Engineer: The target is a bacterial PqqD family protein: MFRKKENEKALSRREIIDQWLELFPFRQMDYESGDDDRITVLVPHPENWLTRKLLPKPKHPAQKIRLDEIGSFVWRHFDGKHSINTICEKLDEKFGKRVESSRERTVIFAQQLYKNSYIKVFSKKNSDQSTAEDPAGDL

The starting minibinder is: QEEEEEIIEEVFEKFREIFKRALEKAADNPENIEEALEEAFEEAEEAIEEEPKSSKERKLYEAVYEIYKNYYRQYPKEVLRYFQDEGQLSFDQ

The two are predicted to dock like this:
């Protein structure tokens, strides 16, 4: 866990990136691999009285969220065994100039998935046995 | 208790079906979601005028309808997205 937030200064953009680079993301959703190594994330529909009473039943048993090529590559490495910094090194090697400024872009991507509960993030490798982090600050 | 709960659920089911049809219409043309919902509001209001058999039942229809109307007016695109249940996410979004 990060520091208690009472009376804390807001983290700078650089500090947020640096914190996230050391985290180990771990997928929390099932997914499908398609042709061309594209990933489709399978997201359960929310279940509460509001969705049950007001909304009709969805057409499919789970939401299908298709990722692009670079997002799919990153998702495949969200296995709790790679830090975001390591993933960025692999991105740089595979995609070169297409992923210029990879660290900031990957952190933004990871934060989006974290906010949607598609991933958890951990401070240590092999995080199945450790407590998930709740990082401060958005980019 | 059980009979009263069943009546309430039937009223919810009535409005769910009305709004489901609106979402089905908009699924192929999402830009039309607000027009499709206005048609659903009109259909729902007609049901309130025609279907209740007592003043008490009409007030139940009206109370449930207000929940639907407020939610669907506030979140039309979100509800359509939930119903369609497909999407895309790019690395740079």
């Amino acid at each position: 866990m990060f520091r208690k937030k009472e009376n804390e200064k807001a983290l700078s953009r650089r500090e947020i990136i640096d914190q996230w680079l050391e985290l180990f993301p771990f997928r929390q959703m099932d997914y499908e691999s398609g042709d061309d190594d594209r990933i489709t994330v399978l997201v359960p529909h929310p279940e509460n009285w509001l969705t049950r009473k007001l909304l009709p039943k969805p057409k499919h048993p789970a939401q299908k969220i298709r990722l692009d090529e670079i997002g799919s590559f990153v998702w495949r490495h969200f296995d709790g065994k790679h830090s975001i910094n390591t993933i960025c090194e692999k991105l740089d090697e595979k995609f070169g100039k297409r992923v210029e400024s990879s660290r900031e872009r990957t952190v933004i991507f990871a934060q989006q998935l974290y906010k949607n509960s598609y991933i958890k993030v951990f401070s240590k490798k092999n995080s199945d046995q450790s407590t998930a982090e709740d990082p401060a600050g958005d980019l | 208790q059980e009979e009263e709960e069943e009546i309430i659920e039937e009223v919810f089911e009535k409005f769910r079906e009305i709004f489901k049809r609106a979402l089905e219409k908009a699924a192929d043309n999402p830009e039309n979601i607000e027009e499709a919902l206005e048609e659903a509001f009109e259909e729902a209001e007609e049901a309130i005028e025609e279907e209740p058999k007592s003043s008490k039942e009409r007030k139940l229809y009206e109370a449930v309808y207000e929940i639907y109307k407020n939610y669907y007016r506030q979140y039309p695109k979100e509800v359509l997205r939930y119903f369609q249940d497909e999407g895309q996410l790019s690395f740079d979004q």

Analyst: All structures and binding outcomes here are computed predictions, not measurements.

Engineer: What does Y68Q do in the binder's third helix?

Analyst: It is predicted to bind more tightly and becomes the running best. Like tyrosine, glutamine hydrogen-bonds to the backbone of target K53 and touches L54. Binder Y71 newly reaches target L55, but the contacts offer little other explanation.

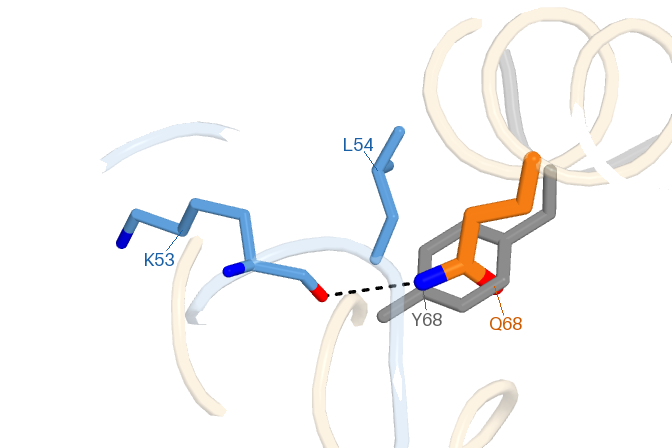
Y68Q beside target K53 and L54, with the old side chain gray, the new one orange and target residues blue. Only one of the repeated predictions is pictured each time, with dashes for its possible hydrogen bonds; the description keeps to bonds found in a majority of the models.

Engineer: How about L23H, F83N, D85F and F91I together?

Analyst: That design underperforms badly in silico, with no reliable placement on the target. Binder L23 and F83 had covered target P56, D85 lay against H45 and Q63, and F91 filled a pocket including I70, V74 and F109. Lost nonpolar contact may matter, but no mutation can be singled out.

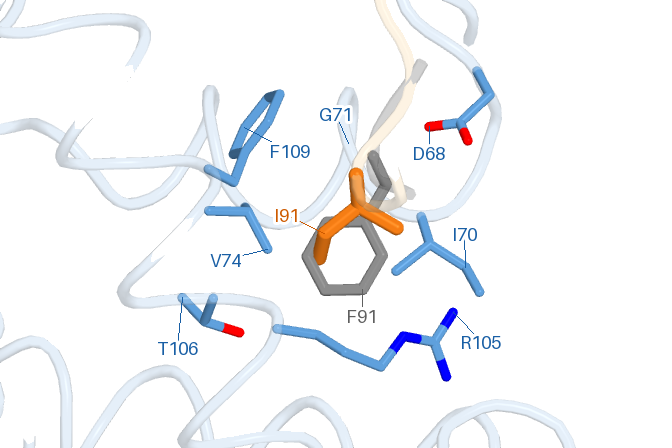
F91I among target I70, V74, R105 and F109.

Engineer: And V79W, in the fourth helix?

Analyst: It is predicted to bind far more weakly, and its docking is uncertain. The valine rested against target L55, in a space probably too tight for tryptophan.

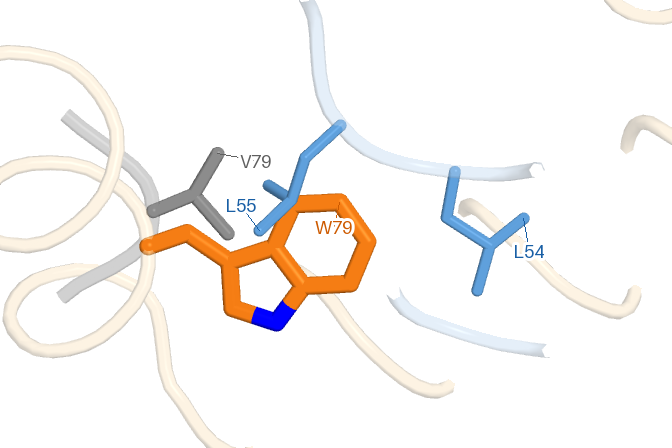
V79W near target L54 and L55.

Engineer: What if position 68 changes again, with Q68F?

Analyst: The mutation is computed to be favorable and is kept. Phenylalanine gives up the hydrogen bond to target K53 but still meets L54. That bond seems dispensable, and a wholly nonpolar ring may suit the leucine better.

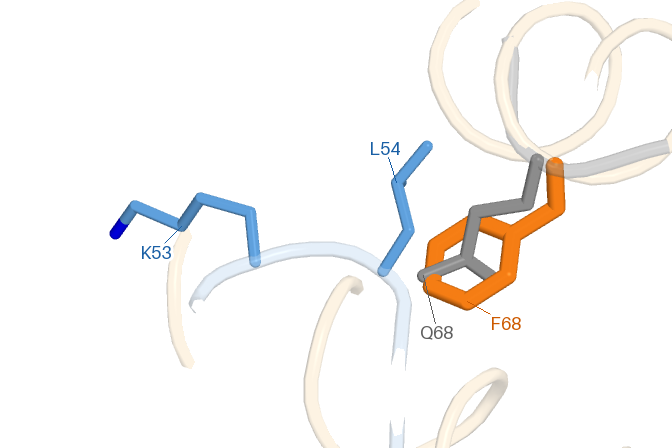
Q68F beside target K53 and L54, with the old binder laid onto the new pose.

Engineer: What comes of I67K, Y82M and F91W?

Analyst: The combination is computed to be strongly unfavorable. Binder residue 67 shifts from target L54 to L50, bringing charge to a greasy patch. M82 retains the tyrosine's partners, while W91 trades target G71 and V74 for V99 and S102. Binder Y72 also loses its hydrogen bond to the target's L54 backbone. Any of the mutations could be responsible.

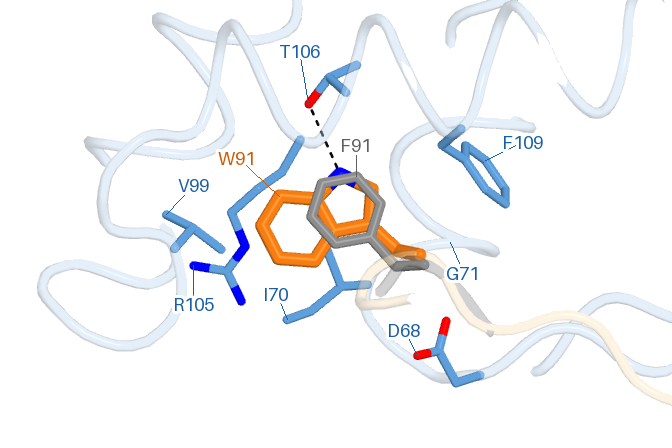
F91W among target I70, V99, T106 and F109.

Engineer: Do R16K, Y72F and S90A change much?

Analyst: They underperform sharply in silico, leaving no trustworthy binding mode. Binder R16 and Y72 had hydrogen-bonded to the backbone of target K53 and L54 respectively, and S90 touched D68. Phenylalanine lacks the hydroxyl and lysine has less reach, so those bonds may be the missing anchors.

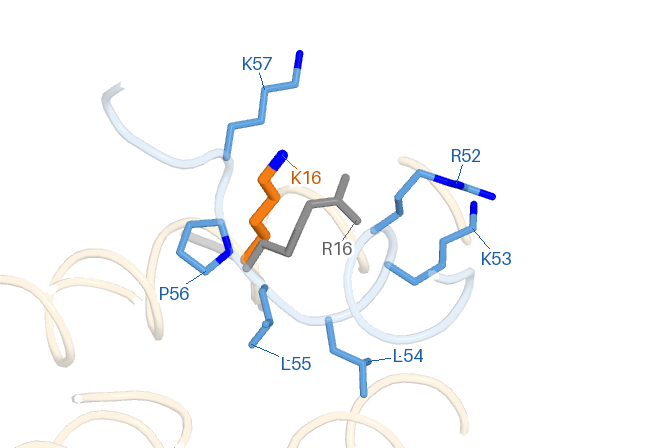
R16K near target K53, L54 and L55, with the variant laid onto the earlier design's pose.

Engineer: What about F91W alone?

Analyst: Predicted binding is about unchanged, so it is not kept. Tryptophan again reaches target V99 and S102 and hydrogen-bonds to T106, perhaps offsetting its departure from G71 and V74. This points to I67K, Y82M or their combination with it as the cause of the earlier drop.

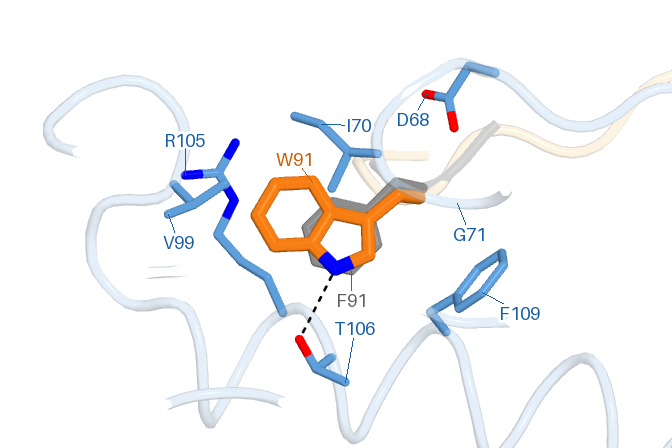
F91W among target I70, V99, T106 and F109.

Engineer: How do F12W, G87W and D92R fare?

Analyst: Much weaker binding is predicted. W12, in the first helix, still touches target K53 and L54, and W87 keeps the binder strand paired with K64 and R66 while adding I65. In the tail, D92's salt bridge with target R105 becomes a meeting of positive charges, a plausible but unisolated cause.

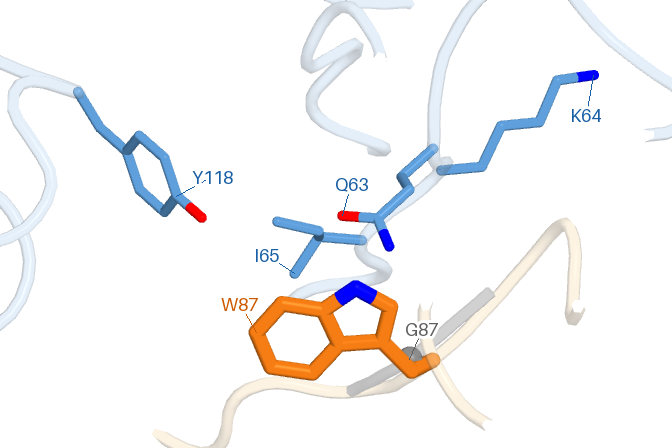
G87W beside target Q63, K64, I65 and Y118.

Engineer: And I67M, R81E and F83Y?

Analyst: This design outperforms the running best in silico and replaces it. Flexible, nonpolar M67 reaches target W49 as well as L54, and Y83 adds K59 to its P56 contact. R81 only grazed target Q63, and E81 makes no lasting contact. The broader packing may help, though the credit cannot be divided.

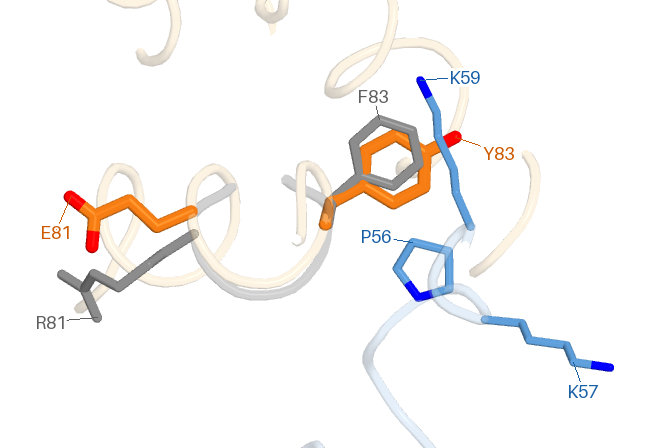
F83Y and R81E with target P56, K57 and K59.

Engineer: What does S90N do in the tail?

Analyst: It is computed to be neutral and is not adopted. Asparagine sits more closely against target D68 than serine did, but binder L89 loses its backbone hydrogen bond there, so the effects may cancel.

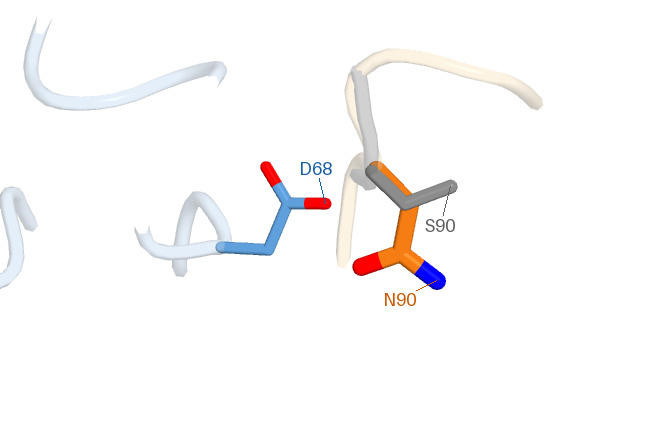
S90N beside target D68.

Engineer: And Y72I, in the third helix?

Analyst: It is predicted to bind far more weakly. Tyrosine hydrogen-bonded to the backbone of target L54 and leaned on L55, whereas the shorter isoleucine holds neither. As a lone mutation, it is good evidence that this site needs tyrosine's reach, and probably its hydroxyl.

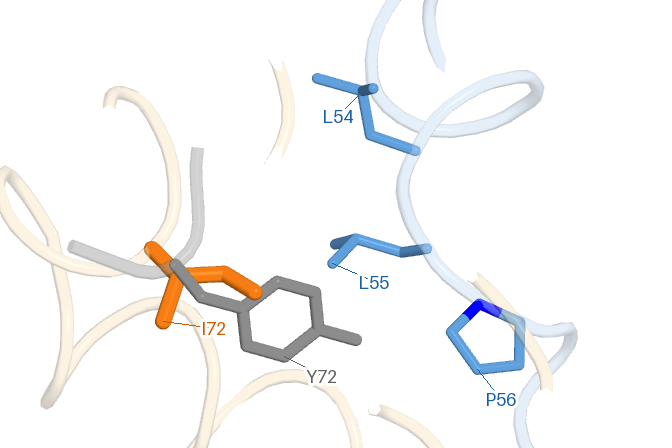
Y72I near target L54, L55 and P56.

Engineer: What happens with F68M, D85E and G87I?

Analyst: They are computed to be highly unfavorable. M68 still meets target L54. E85 keeps target H60 and K64 but loses H45, K59 and Q63, while I87 adds Q63 and I65. Binder M67 also leaves target W49. With gains and losses mixed, the cause is unclear.

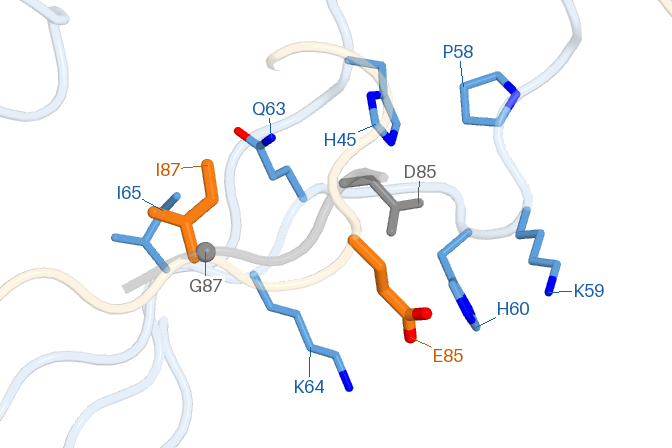
D85E and G87I near target H45, H60, Q63, K64 and I65.

Engineer: How about E81Q, G87A and F91M?

Analyst: The design falls far short of the running best in silico. Q81 merely brushes target Q63, and A87 preserves the strand pairing. M91 stays in the pocket and gains a backbone hydrogen bond with target R105, but loses target L91. A flexible chain may fill that space less well than a ring, though this is not tested alone.

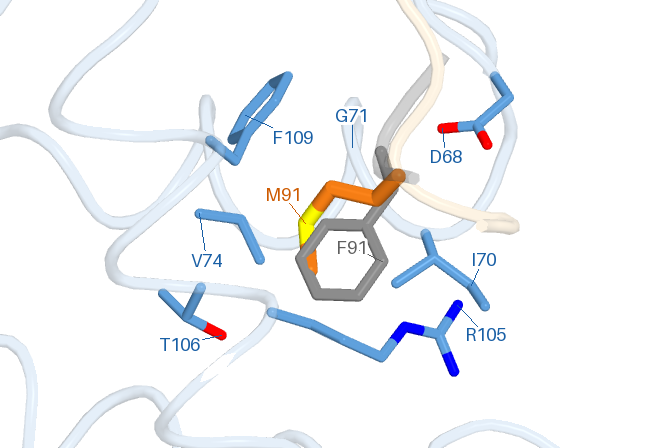
F91M among target I70, V74, R105 and F109.

Engineer: What of Y71L, E78K, D85G and F91W?

Analyst: Tighter binding is predicted, and all four carry forward. L71 keeps the tyrosine's hold on target L50, L54 and L55, and position 78 stays out of steady contact. G85 retains only the backbone bond to target K64, W91 hydrogen-bonds to T106, and binder Y82 gains target T51. Since F91W alone was neutral, the gain probably involves the other mutations.

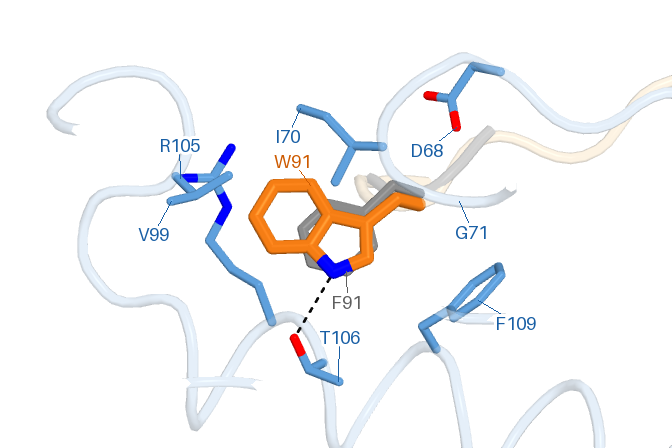
F91W among target I70, V99, T106 and F109.

Engineer: Does L23F matter, in the first helix?

Analyst: It makes little computed difference and is left out. Both side chains lie against target P56, which seems to accept either nonpolar partner.

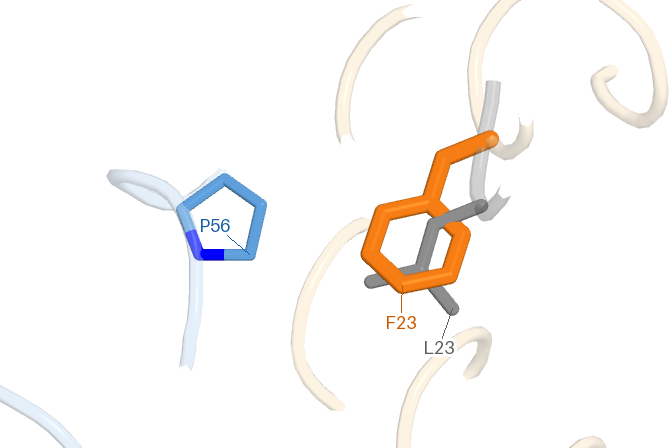
L23F beside target P56.

Engineer: And G87W, L89A and Q93I?

Analyst: Predicted binding stays about level, so the running best stands. A89 keeps its backbone bonds but loses leucine's contacts with target I65, L67 and Y118. W87 may compensate by touching I65 and hydrogen-bonding to Q63. At the binder's tip, I93 gives up a marginal contact with target Q112.

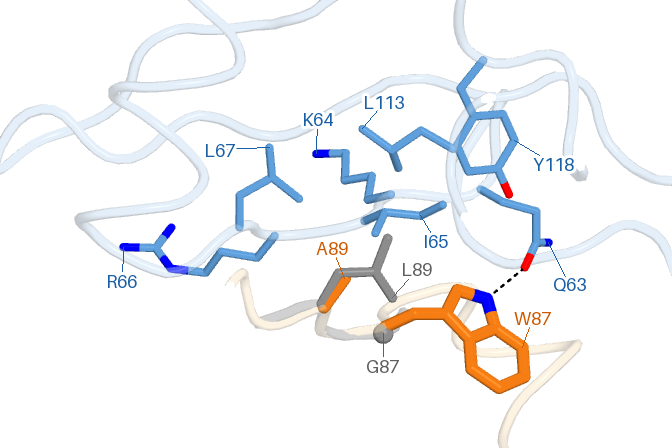
L89A and G87W near target Q63, I65, L67 and Y118.

Engineer: What do L71E, Y82L and G87P give?

Analyst: A design predicted to bind more weakly. E71 puts charge beside target L50 and L54 and loses L55. The smaller L82 keeps target P46 but drops T51, L55 and P58. Proline has no backbone NH to donate, and P87 loses the bond to target K64. Each could contribute.

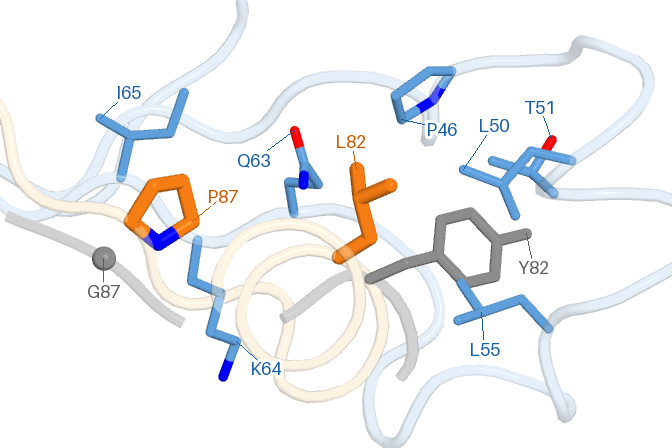
Y82L and G87P near target P46, L55, K64 and I65.

Engineer: And F12W, K20E, L71R and Q84M?

Analyst: These underperform heavily in silico. W12 loses target W49, and R71 retains only L54 of the three target leucines. E20 still meets target P56, and position 84 stays peripheral. Binder M67 also loses W49 and L54, suggesting a disrupted hydrophobic patch.

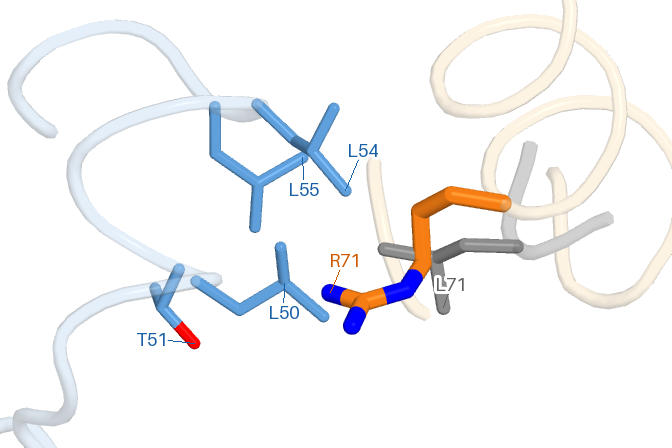
L71R beside target L50, T51, L54 and L55.

Engineer: Which design is best overall?

Analyst: The one carrying I67M, Y68F, Y71L, E78K, R81E, F83Y, D85G and F91W. It is predicted to bind far more tightly than the start, with a confidently modelled interface.

Its sequence is: QEEEEEIIEEVFEKFREIFKRALEKAADNPENIEEALEEAFEEAEEAIEEEPKSSKERKLYEAVYEMFKNLYRQYPKKVLEYYQGEGQLSWDQ

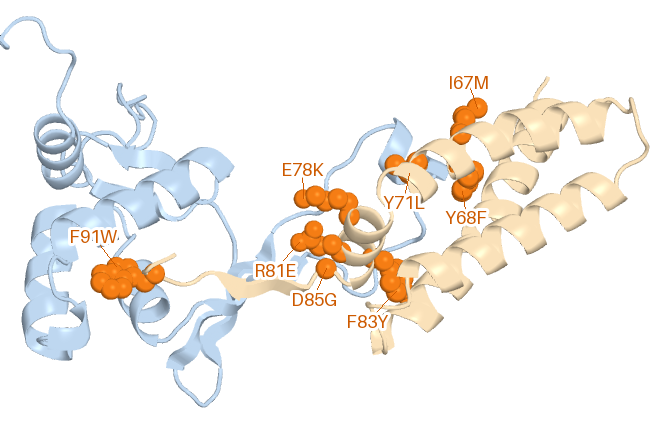
The final complex, with the target pale blue, the binder pale orange and side chains that differ from the start as orange spheres.

Engineer: What does this target want from a binder?

Analyst: The predictions favor nonpolar cover for target W49, L50, L54 and L55, supplied by binder F12, M67, F68, L71 and a compact V79. Binder R16 and Y72 add hydrogen bonds to the target backbone there, while Y82 and Y83 lay rings against the loop around target P58.

They also favor a binder strand, through G87 and L89, paired with target K64, R66 and D68. Beyond it, phenylalanine or tryptophan at binder 91 fills the pocket by target I70 and F109, and binder D92 complements target R105.

The clearest things to avoid are tryptophan at binder 79 and isoleucine at 72. Charge at 67 or 71, proline at 87 and arginine at 92 also look unfavorable in the predictions, though each appears only alongside other mutations.